Engineer: The target is a DUF5675 domain-containing protein: MEFTLHRTYYKKGTNSALFFKGLFMGFVIELPWLENRKIISCIPEGTYKLRPRFSEKFKHHLQLENVPGRNLILIHPANDALKELEGCIAPVTHLTGIGKGSASRLLFQKIVSSCYQAFERKEKVFLTIKS

The starting antibody Fv is: VH: EVQLVESGGGLVQPGGSLRLSCAASGFTFDEYFIHWVRQAPGKGLEWVASIFPYDERTSYADSVKGRFTISADTSKNTAYLQMNSLRAEDTAVYYCARDIDPKIAPLEPGYMDYWGQGTLVTVSS VL: DIQMTQSPSSLSASVGDRVTITCRASQSNIDNPLAWYQQKPGKAPKLLIYSDSKLQSGVPSRFSGSRSGTDFTLTISSLQPEDFATYYCQQYQSGARLTFGQGTKVELK

This is the structural model for those sequences.
């Protein structure tokens, strides 16, 4: 199972189109690229394995494995990258501006549901980030 | 040479307003976080606010949120702290400080390696 | 709302003593490393240690920092007369907040 992010970089954020098997699923917002600096930058481009994770804040969600120089990089809901993200990846149903979107939980739940069904089948899930 | 020079401190009555300036030189201003940290007489250090001038992201301590506004003018290499609705407990020396050089390592913000000499704000009847 | 508690609040020591200052966070976070600052009377603070244990340029090697969970330690291996100062720990917190400890005053006998 593989998702693809196509990034466009801006000074105040990063906006992406999200694809699964060539089908457009929605958008993603992230922090701007600032040399992979902890907390203030989005993560490097590349292919990352996803694993299931649970927390009281996000309930069932997803964690990226082996992100260079970073810990706890998650896929979780957020509508404003600069206000809510410290390097994580937020799906959004609509883009409302640079690093901003709406109805994040709606797309997030669809992605989590699909990934967890794959985990039940013992299928690996990957996210490829490119521009 | 890296320099930070605070100005704009003084005596003000409770409920008044004051604007502090932090003039920066010797580094690329918009690439570094700028912080305001205060110290009441005989007390410890208290973080007040931060700005990253490149993308204008800001953060504030709960004690000043809604009353203070941090800003930056990259054309003047200057950060500002607008202080409104001042209270006696805001009496302090106010320092501005710069984050550690990001070229040393891709570090998180908050390691303040250069500090100004401070400007005194006194809020008194 | 993470608080940083330093211990002790003050101490007196002789030149040559080993001095240990402890900073404890009320909660733990994986990405919350700690810094140590020295402040002498009438001067701005000076960064000593960043990222838990990394020595800032120009800081003497008698200073060291360590971490165990939510407990952080600054050690001065052999106290010198110029080390009379107040020491602060400081941590980056989630939500882009910075929090200082209340300070530890080191007095020379």
């Amino acid at each position: 199972m593989e998702f693809t992010l196509h990034r466009t970089y801006y000074k105040k954020g990063t906006n992406s189109a999200l694809f699964f098997k060539g089908l457009f699923m929605g958008f993603v917002i992230e922090l701007p690229w600032l040399e992979n600096r902890k907390i203030i930058s989005c993560i490097p481009e590349g292919t990352y394995k996803l694993r299931p994770r649970f927390s009281e804040k996000f309930k069932h969600h997803l964690q990226l494995e082996n992100v260079p120089g970073r810990n706890l990089i998650l896929i979780h809901p957020a509508n404003d990258a600069l206000k809510e993200l410290e390097g994580c990846i937020a799906p959004v149903t609509h883009l409302t501006g640079i690093g901003k979107g709406s109805a994040s939980r709606l797309l997030f739940q669809k992605i989590v549901s699909s990934c967890y069904q794959a985990f039940e089948r013992k299928e690996k899930v990957f996210l490829t980030i490119k521009s | 040479e890296v320099q930070l020079v605070e100005s704009g401190g003084g005596l003000v009555q409770p409920g008044g307003s004051l604007r502090l300036s932090c003039a920066a030189s010797g580094f690329t201003f918009d690439e570094y976080f700028i912080h305001w940290v205060r110290q009441a007489p005989g007390k410890g250090l208290e973080w007040v606010a931060s700005i990253f001038p490149y993308d204008e992201r800001t953060s504030y301590a709960d004690s000043v949120k809604g009353r203070f506004t941090i800003s930056a003018d990259t054309s003047k290499n200057t950060a500002y702290l607008q202080m409104n609705s001042l209270r006696a407990e805001d009496t302090a020396v106010y320092y501005c400080a710069r984050d550690i050089d990001p070229k040393i390592a891709p570090l998180e913000p908050g390691y303040m390696d250069y500090w100004g000499q401070g400007t005194l704000v006194t809020v008194s009847s | 709302d993470i608080q940083m508690t330093q211990s002790p609040s003050s101490l007196s020591a002789s030149v040559g003593d080993r001095v240990t200052i402890t900073c404890r966070a009320s909660q733990s976070n994986i990405d919350n490393p700690l810094a140590w600052y020295q402040q002498k009377p009438g001067k701005a603070p000076k960064l000593l240690i960043y990222s838990d244990s990394k020595l800032q340029s120009g800081v003497p090697s008698r200073f060291s920092g360590s971490r165990s969970g939510t407990d952080f330690t600054l050690t001065i291996s052999s106290l010198q007369p110029e080390d009379f100062a107040t020491y602060y720990c400081q941590q980056y917190q989630s939500g882009a907040r910075l929090t200082f400890g209340q300070g530890t005053k080191v007095e020379l006998k």

How does it sit?

Analyst: All structures and binding outcomes here are computed predictions, not measurements. Antibody residues carry HC or LC, numbered sequentially along each chain; unprefixed residues are the target's.

HC Phe33, HC Phe52 and HC Arg57 gather around Ile40. HC Tyr54 meets Lys11 and Leu34, and HC Glu56 pairs with Lys12. CDR-H3 lies along Arg37 to Ile39, while CDR-L3 reaches Ile39 and Glu86.

Engineer: Is the candidate with HC p.Phe52Leu and LC p.Tyr92His better, worse or the same?

Analyst: Predicted worse. In CDR-H2, leucine loses Ile40 and only grazes Leu34, suggesting it is too small to span them. The CDR-L3 histidine keeps Ile39.

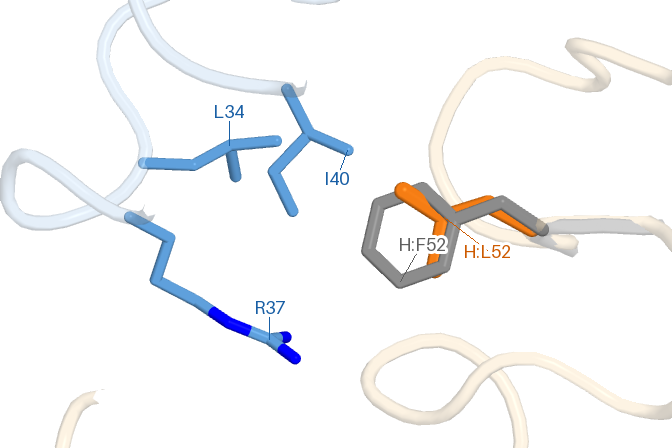
HC p.Phe52Leu near Leu34, Arg37 and Ile40, with the old side chain gray, the new orange and target residues blue. Dashes in these pictures mark polar contacts in a single prediction; the text follows the consensus of the predictions, so the two can differ.

Engineer: Would HC p.Ala105Pro with HC p.Pro106Gly bind less well?

Analyst: No, it is predicted to bind better and becomes the working design. Glycine makes a backbone hydrogen bond to Lys38, which the old proline only brushed. HC position 105 has no stable contact either way. Moving the proline may reshape CDR-H3.

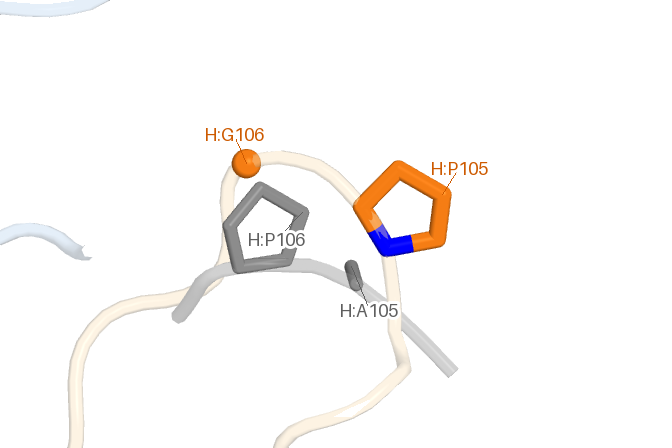
HC p.Ala105Pro and HC p.Pro106Gly, with the old binder overlaid on the new pose.

Engineer: Would HC p.Leu107Lys, HC p.Pro109Ile and LC p.Ala96Pro be a gain or a loss?

Analyst: A predicted loss. Isoleucine keeps Ile39 and adds Ile40, but lysine approaches Arg37, probably repelling it. Backbone hydrogen bonds from LC Ala96 to Glu86 and HC Gly106 to Lys38 disappear.

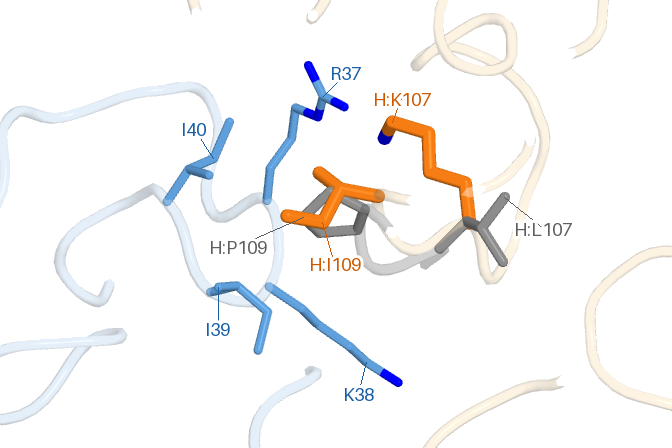
HC p.Pro109Ile and HC p.Leu107Lys beside Arg37 to Ile40.

Engineer: How do HC p.Phe52Tyr, HC p.Leu107Thr and LC p.Ser94Ile compare with the working design?

Analyst: Worse, as modelled. Tyrosine keeps Ile40 but loses Leu34, perhaps because its hydroxyl suits this greasy patch poorly. The other two make only glancing contacts.

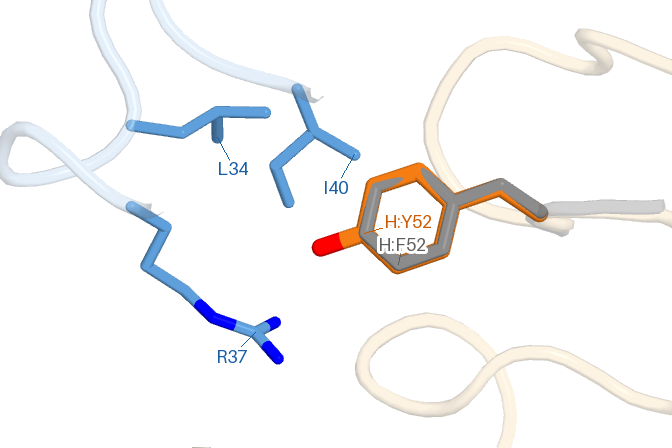
HC p.Phe52Tyr near Leu34, Arg37 and Ile40.

Engineer: Would HC p.Asp55Tyr, HC p.Arg57Ser and LC p.Tyr92His weaken binding?

Analyst: Yes, greatly, in the prediction. Serine gives up arginine's hold on Ile40, histidine loses Ile39 and Glu86, and HC Tyr54 loses its backbone bond to Lys11. The new tyrosine spreads onto Pro32, Leu34 and Ile40, even bonding to Ile40's backbone, apparently without compensating.

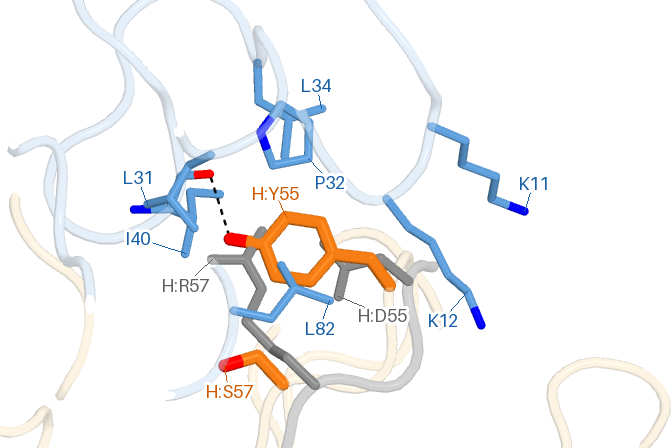
HC p.Asp55Tyr and HC p.Arg57Ser among Lys12, Pro32, Leu34, Ile40 and Leu82.

Engineer: HC p.Tyr54Phe with LC p.Tyr92Lys: gain or loss?

Analyst: A computed loss. Phenylalanine still rests against Lys11 and Leu34, but without the backbone bond. Lysine keeps Ile39 and trades a hydrogen bond to Glu86 for a salt bridge, so a new charge pair guarantees nothing.

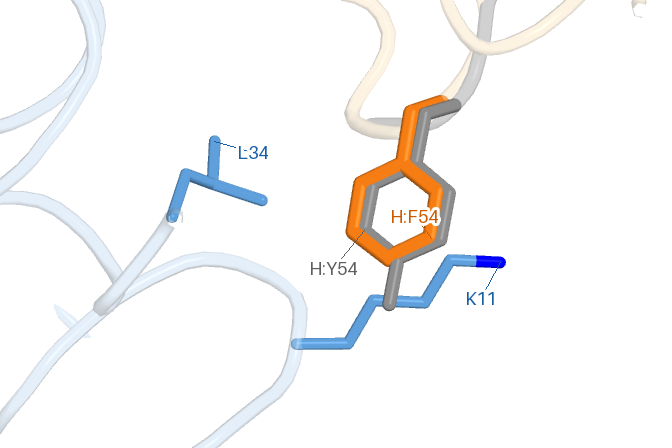
HC p.Tyr54Phe beside Lys11 and Leu34.

Engineer: Is HC p.Arg57Asn with LC p.Tyr92Leu better, worse or the same?

Analyst: Predicted far worse. The original side chains hydrogen-bond to Ile40's backbone and to Glu86, respectively. Losing those bonds may matter, but this candidate cannot be placed reliably, so its contacts are unknown.

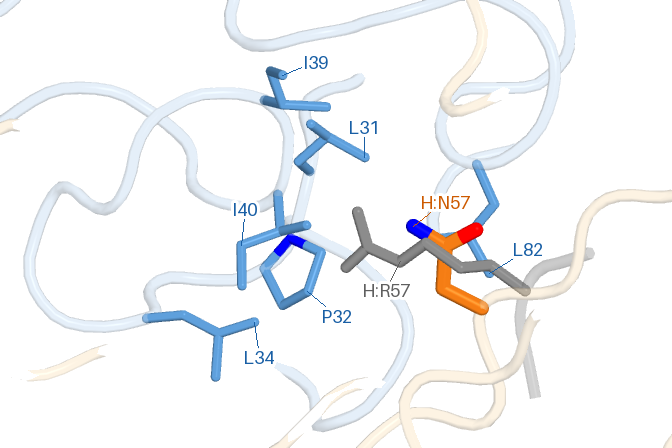
HC p.Arg57Asn with Leu34, Ile39, Ile40 and Leu82.

Engineer: Would HC p.Glu108Tyr, LC p.Gln56Ala and LC p.Ala96Leu bind less well?

Analyst: No, predicted binding improves, and all three join the working design. Tyrosine gives up a salt bridge to Lys38 but lies against both Lys38 and Ile39. That packing may outweigh the backbone bonds lost from HC Gly106 to Lys38 and LC position 96 to Glu86. The leucine skims Ile39, Ile40 and Glu86, and the CDR-L2 alanine has no lasting contact. No mutation can be credited alone.

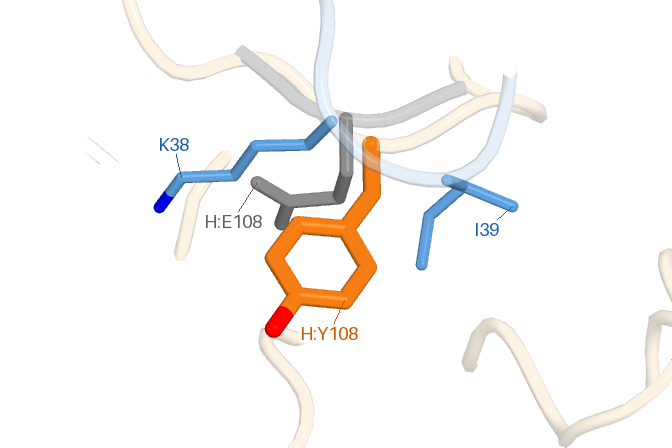
HC p.Glu108Tyr beside Lys38 and Ile39.

Engineer: Are HC p.Asp55Thr, HC p.Gly106Pro and HC p.Tyr111Phe a gain or a loss?

Analyst: A modelled loss. Threonine contacts Leu82 instead of Lys12, HC Tyr54 loses its Lys11 bond, and HC Arg57 leaves Ile40 for the backbones of Ile39, Leu82 and Leu85. The CDR-H3 mutations hardly alter their own contacts, so the CDR-H2 rearrangement seems the likelier cause.

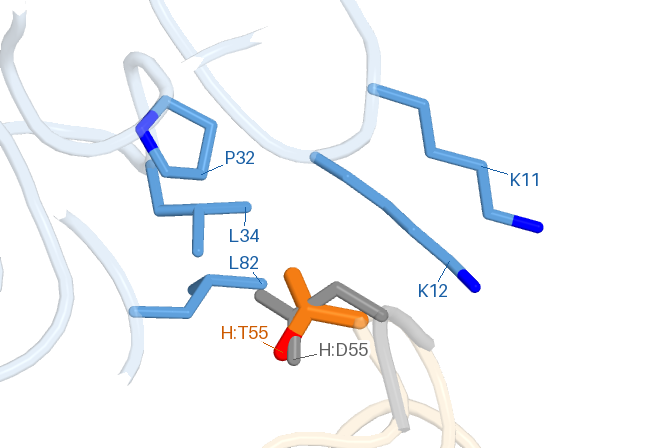
HC p.Asp55Thr near Lys11, Lys12 and Leu82.

Engineer: How does HC p.Arg57Gly with LC p.Ser94Ala compare?

Analyst: Far worse by prediction, with no dependable placement. Glycine has no side chain to reach Ile40 and Leu82, which probably matters more than losing a serine that only grazes Glu86.

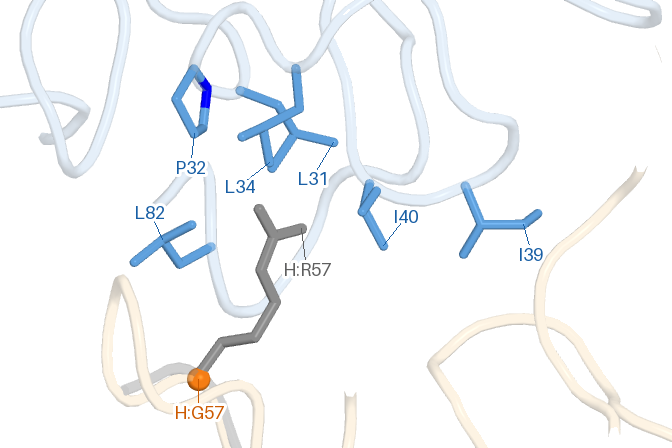
HC p.Arg57Gly overlaid on the earlier pose, near Leu34, Ile40 and Leu82.

Engineer: Would HC p.Asp55Thr, HC p.Tyr108Ile and HC p.Pro109Gln bind less well?

Analyst: Yes, much weaker binding is expected. Threonine again meets Leu82, and the bonds to Lys11 and Ile40 go. Both CDR-H3 replacements also disengage, surrendering their cover of Lys38 and Ile39, which plausibly deepens the loss.

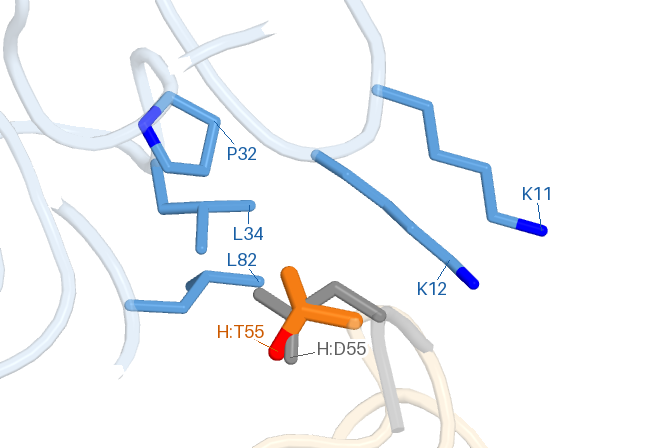
HC p.Asp55Thr with Lys12, Leu34 and Leu82.

Engineer: Would HC p.Phe52Asp, HC p.Glu56Thr and HC p.Tyr108Val be a gain or a loss?

Analyst: A large predicted loss. Aspartate takes over the Lys12 salt bridge from HC Glu56 but abandons hydrophobic Leu34 and Ile40. Valine meets Ile40 instead of Lys38 and Ile39. The antibody shifts, pulling HC Tyr54 off Leu34 and HC Pro102 off Arg37.

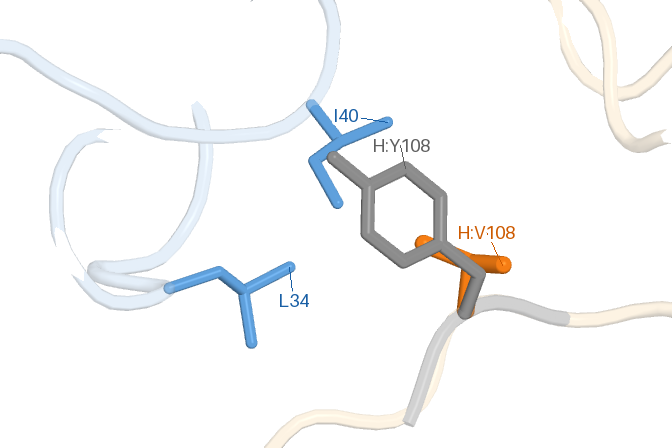
HC p.Tyr108Val near Leu34 and Ile40, with the old binder overlaid on the new pose.

Engineer: Is HC p.Arg57Tyr with HC p.Leu107Ile better, worse or the same?

Analyst: Computed to be far worse, and too uncertain in position to read contacts. The original leucine only brushes Lys38, so the likelier problem is that a rigid ring cannot reproduce arginine's flexible reach to Ile40's backbone.

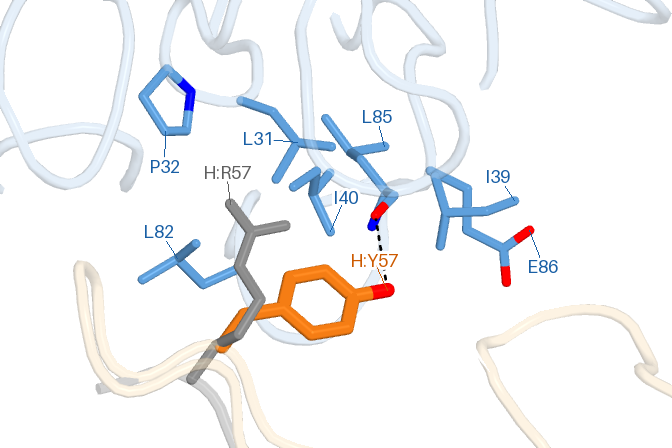
HC p.Arg57Tyr with Ile39, Ile40, Leu82 and Glu86.

Engineer: Would HC p.Asp55Thr, HC p.Gly106Pro and HC p.Pro109Asn weaken binding?

Analyst: Yes, sharply, as modelled. CDR-H2 again loses its bonds to Lys11 and Ile40, and asparagine trades Ile39 packing for a bond to Lys38's backbone. The earlier candidate sharing the first two mutations suffers less, suggesting that HC Pro109's nonpolar ring matters.

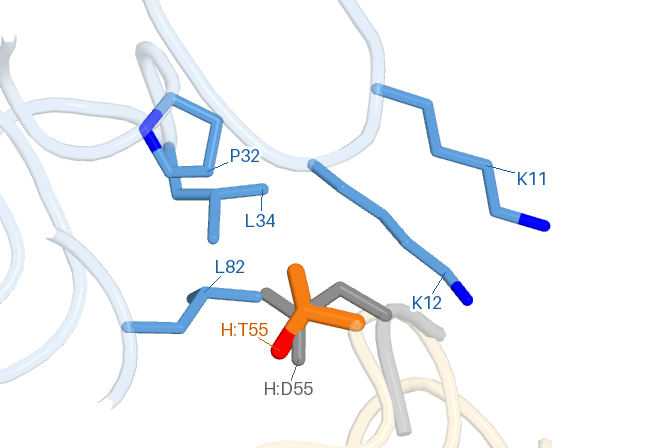
HC p.Asp55Thr beside Lys12, Pro32 and Leu82.

Engineer: HC p.Tyr54Trp, HC p.Tyr108Leu and LC p.Gly95Lys: gain or loss?

Analyst: A predicted loss. Tryptophan holds Lys11 but loses Leu34, while leucine retains Lys38 and Ile39. Lysine keeps the backbone bond to Glu86 but approaches the target's Lys57, possibly repelling it.

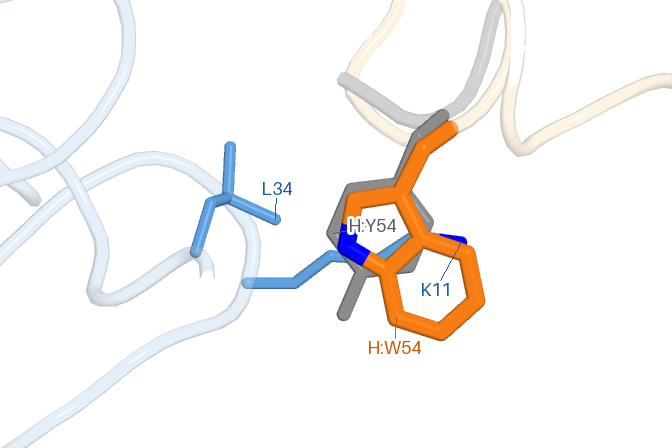
HC p.Tyr54Trp beside Lys11 and Leu34.

Engineer: How does HC p.Phe33Glu with HC p.Tyr54Phe compare?

Analyst: Predicted far worse. The new phenylalanine preserves tyrosine's contacts, including the backbone bond this time. Suspicion therefore falls on CDR-H1, where charged glutamate scarcely reaches Ile40, which the original ring covers.

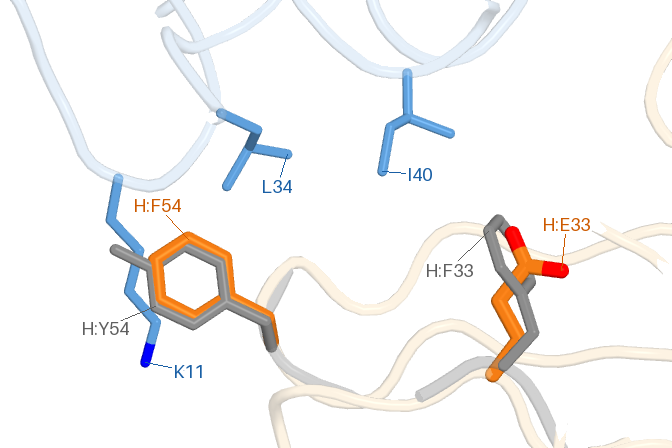
HC p.Tyr54Phe and HC p.Phe33Glu with Lys11, Leu34 and Ile40.

Engineer: Which design is best overall?

Analyst: The one carrying HC p.Ala105Pro, HC p.Pro106Gly, HC p.Glu108Tyr, LC p.Gln56Ala and LC p.Ala96Leu. It is predicted to bind far better than the start, with a confidently modelled interface: VH: EVQLVESGGGLVQPGGSLRLSCAASGFTFDEYFIHWVRQAPGKGLEWVASIFPYDERTSYADSVKGRFTISADTSKNTAYLQMNSLRAEDTAVYYCARDIDPKIPGLYPGYMDYWGQGTLVTVSS VL: DIQMTQSPSSLSASVGDRVTITCRASQSNIDNPLAWYQQKPGKAPKLLIYSDSKLASGVPSRFSGSRSGTDFTLTISSLQPEDFATYYCQQYQSGLRLTFGQGTKVELK

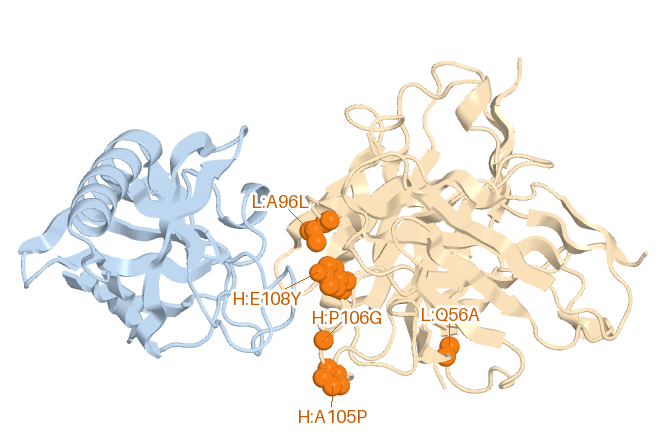
The final complex, with the target pale blue, the binder pale orange and changed side chains as orange spheres.

Engineer: What does this target want from a binder?

Analyst: The predictions favor nonpolar cover for Leu34, Ile39 and Ile40: aromatic rings at HC Phe33, HC Phe52, HC Tyr54, HC Tyr108 and LC Tyr92, with compact HC Pro109 alongside. They favor long HC Arg57 bonding to Ile40's backbone, acidic HC Asp55 and HC Glu56 beside Lys12, and hydrogen bonds from LC Tyr92 and LC Gly95 to Glu86. HC Pro105 with HC Gly106 seems to help through loop shape.

Because the mutations come in groups, single-position lessons are inferences. Still, every candidate replacing HC Arg57 fares far worse. The predictions also discourage acids in place of the phenylalanines, polar replacements for HC Pro109, threonine at HC position 55, and lysines near the target's Arg37 or Lys57.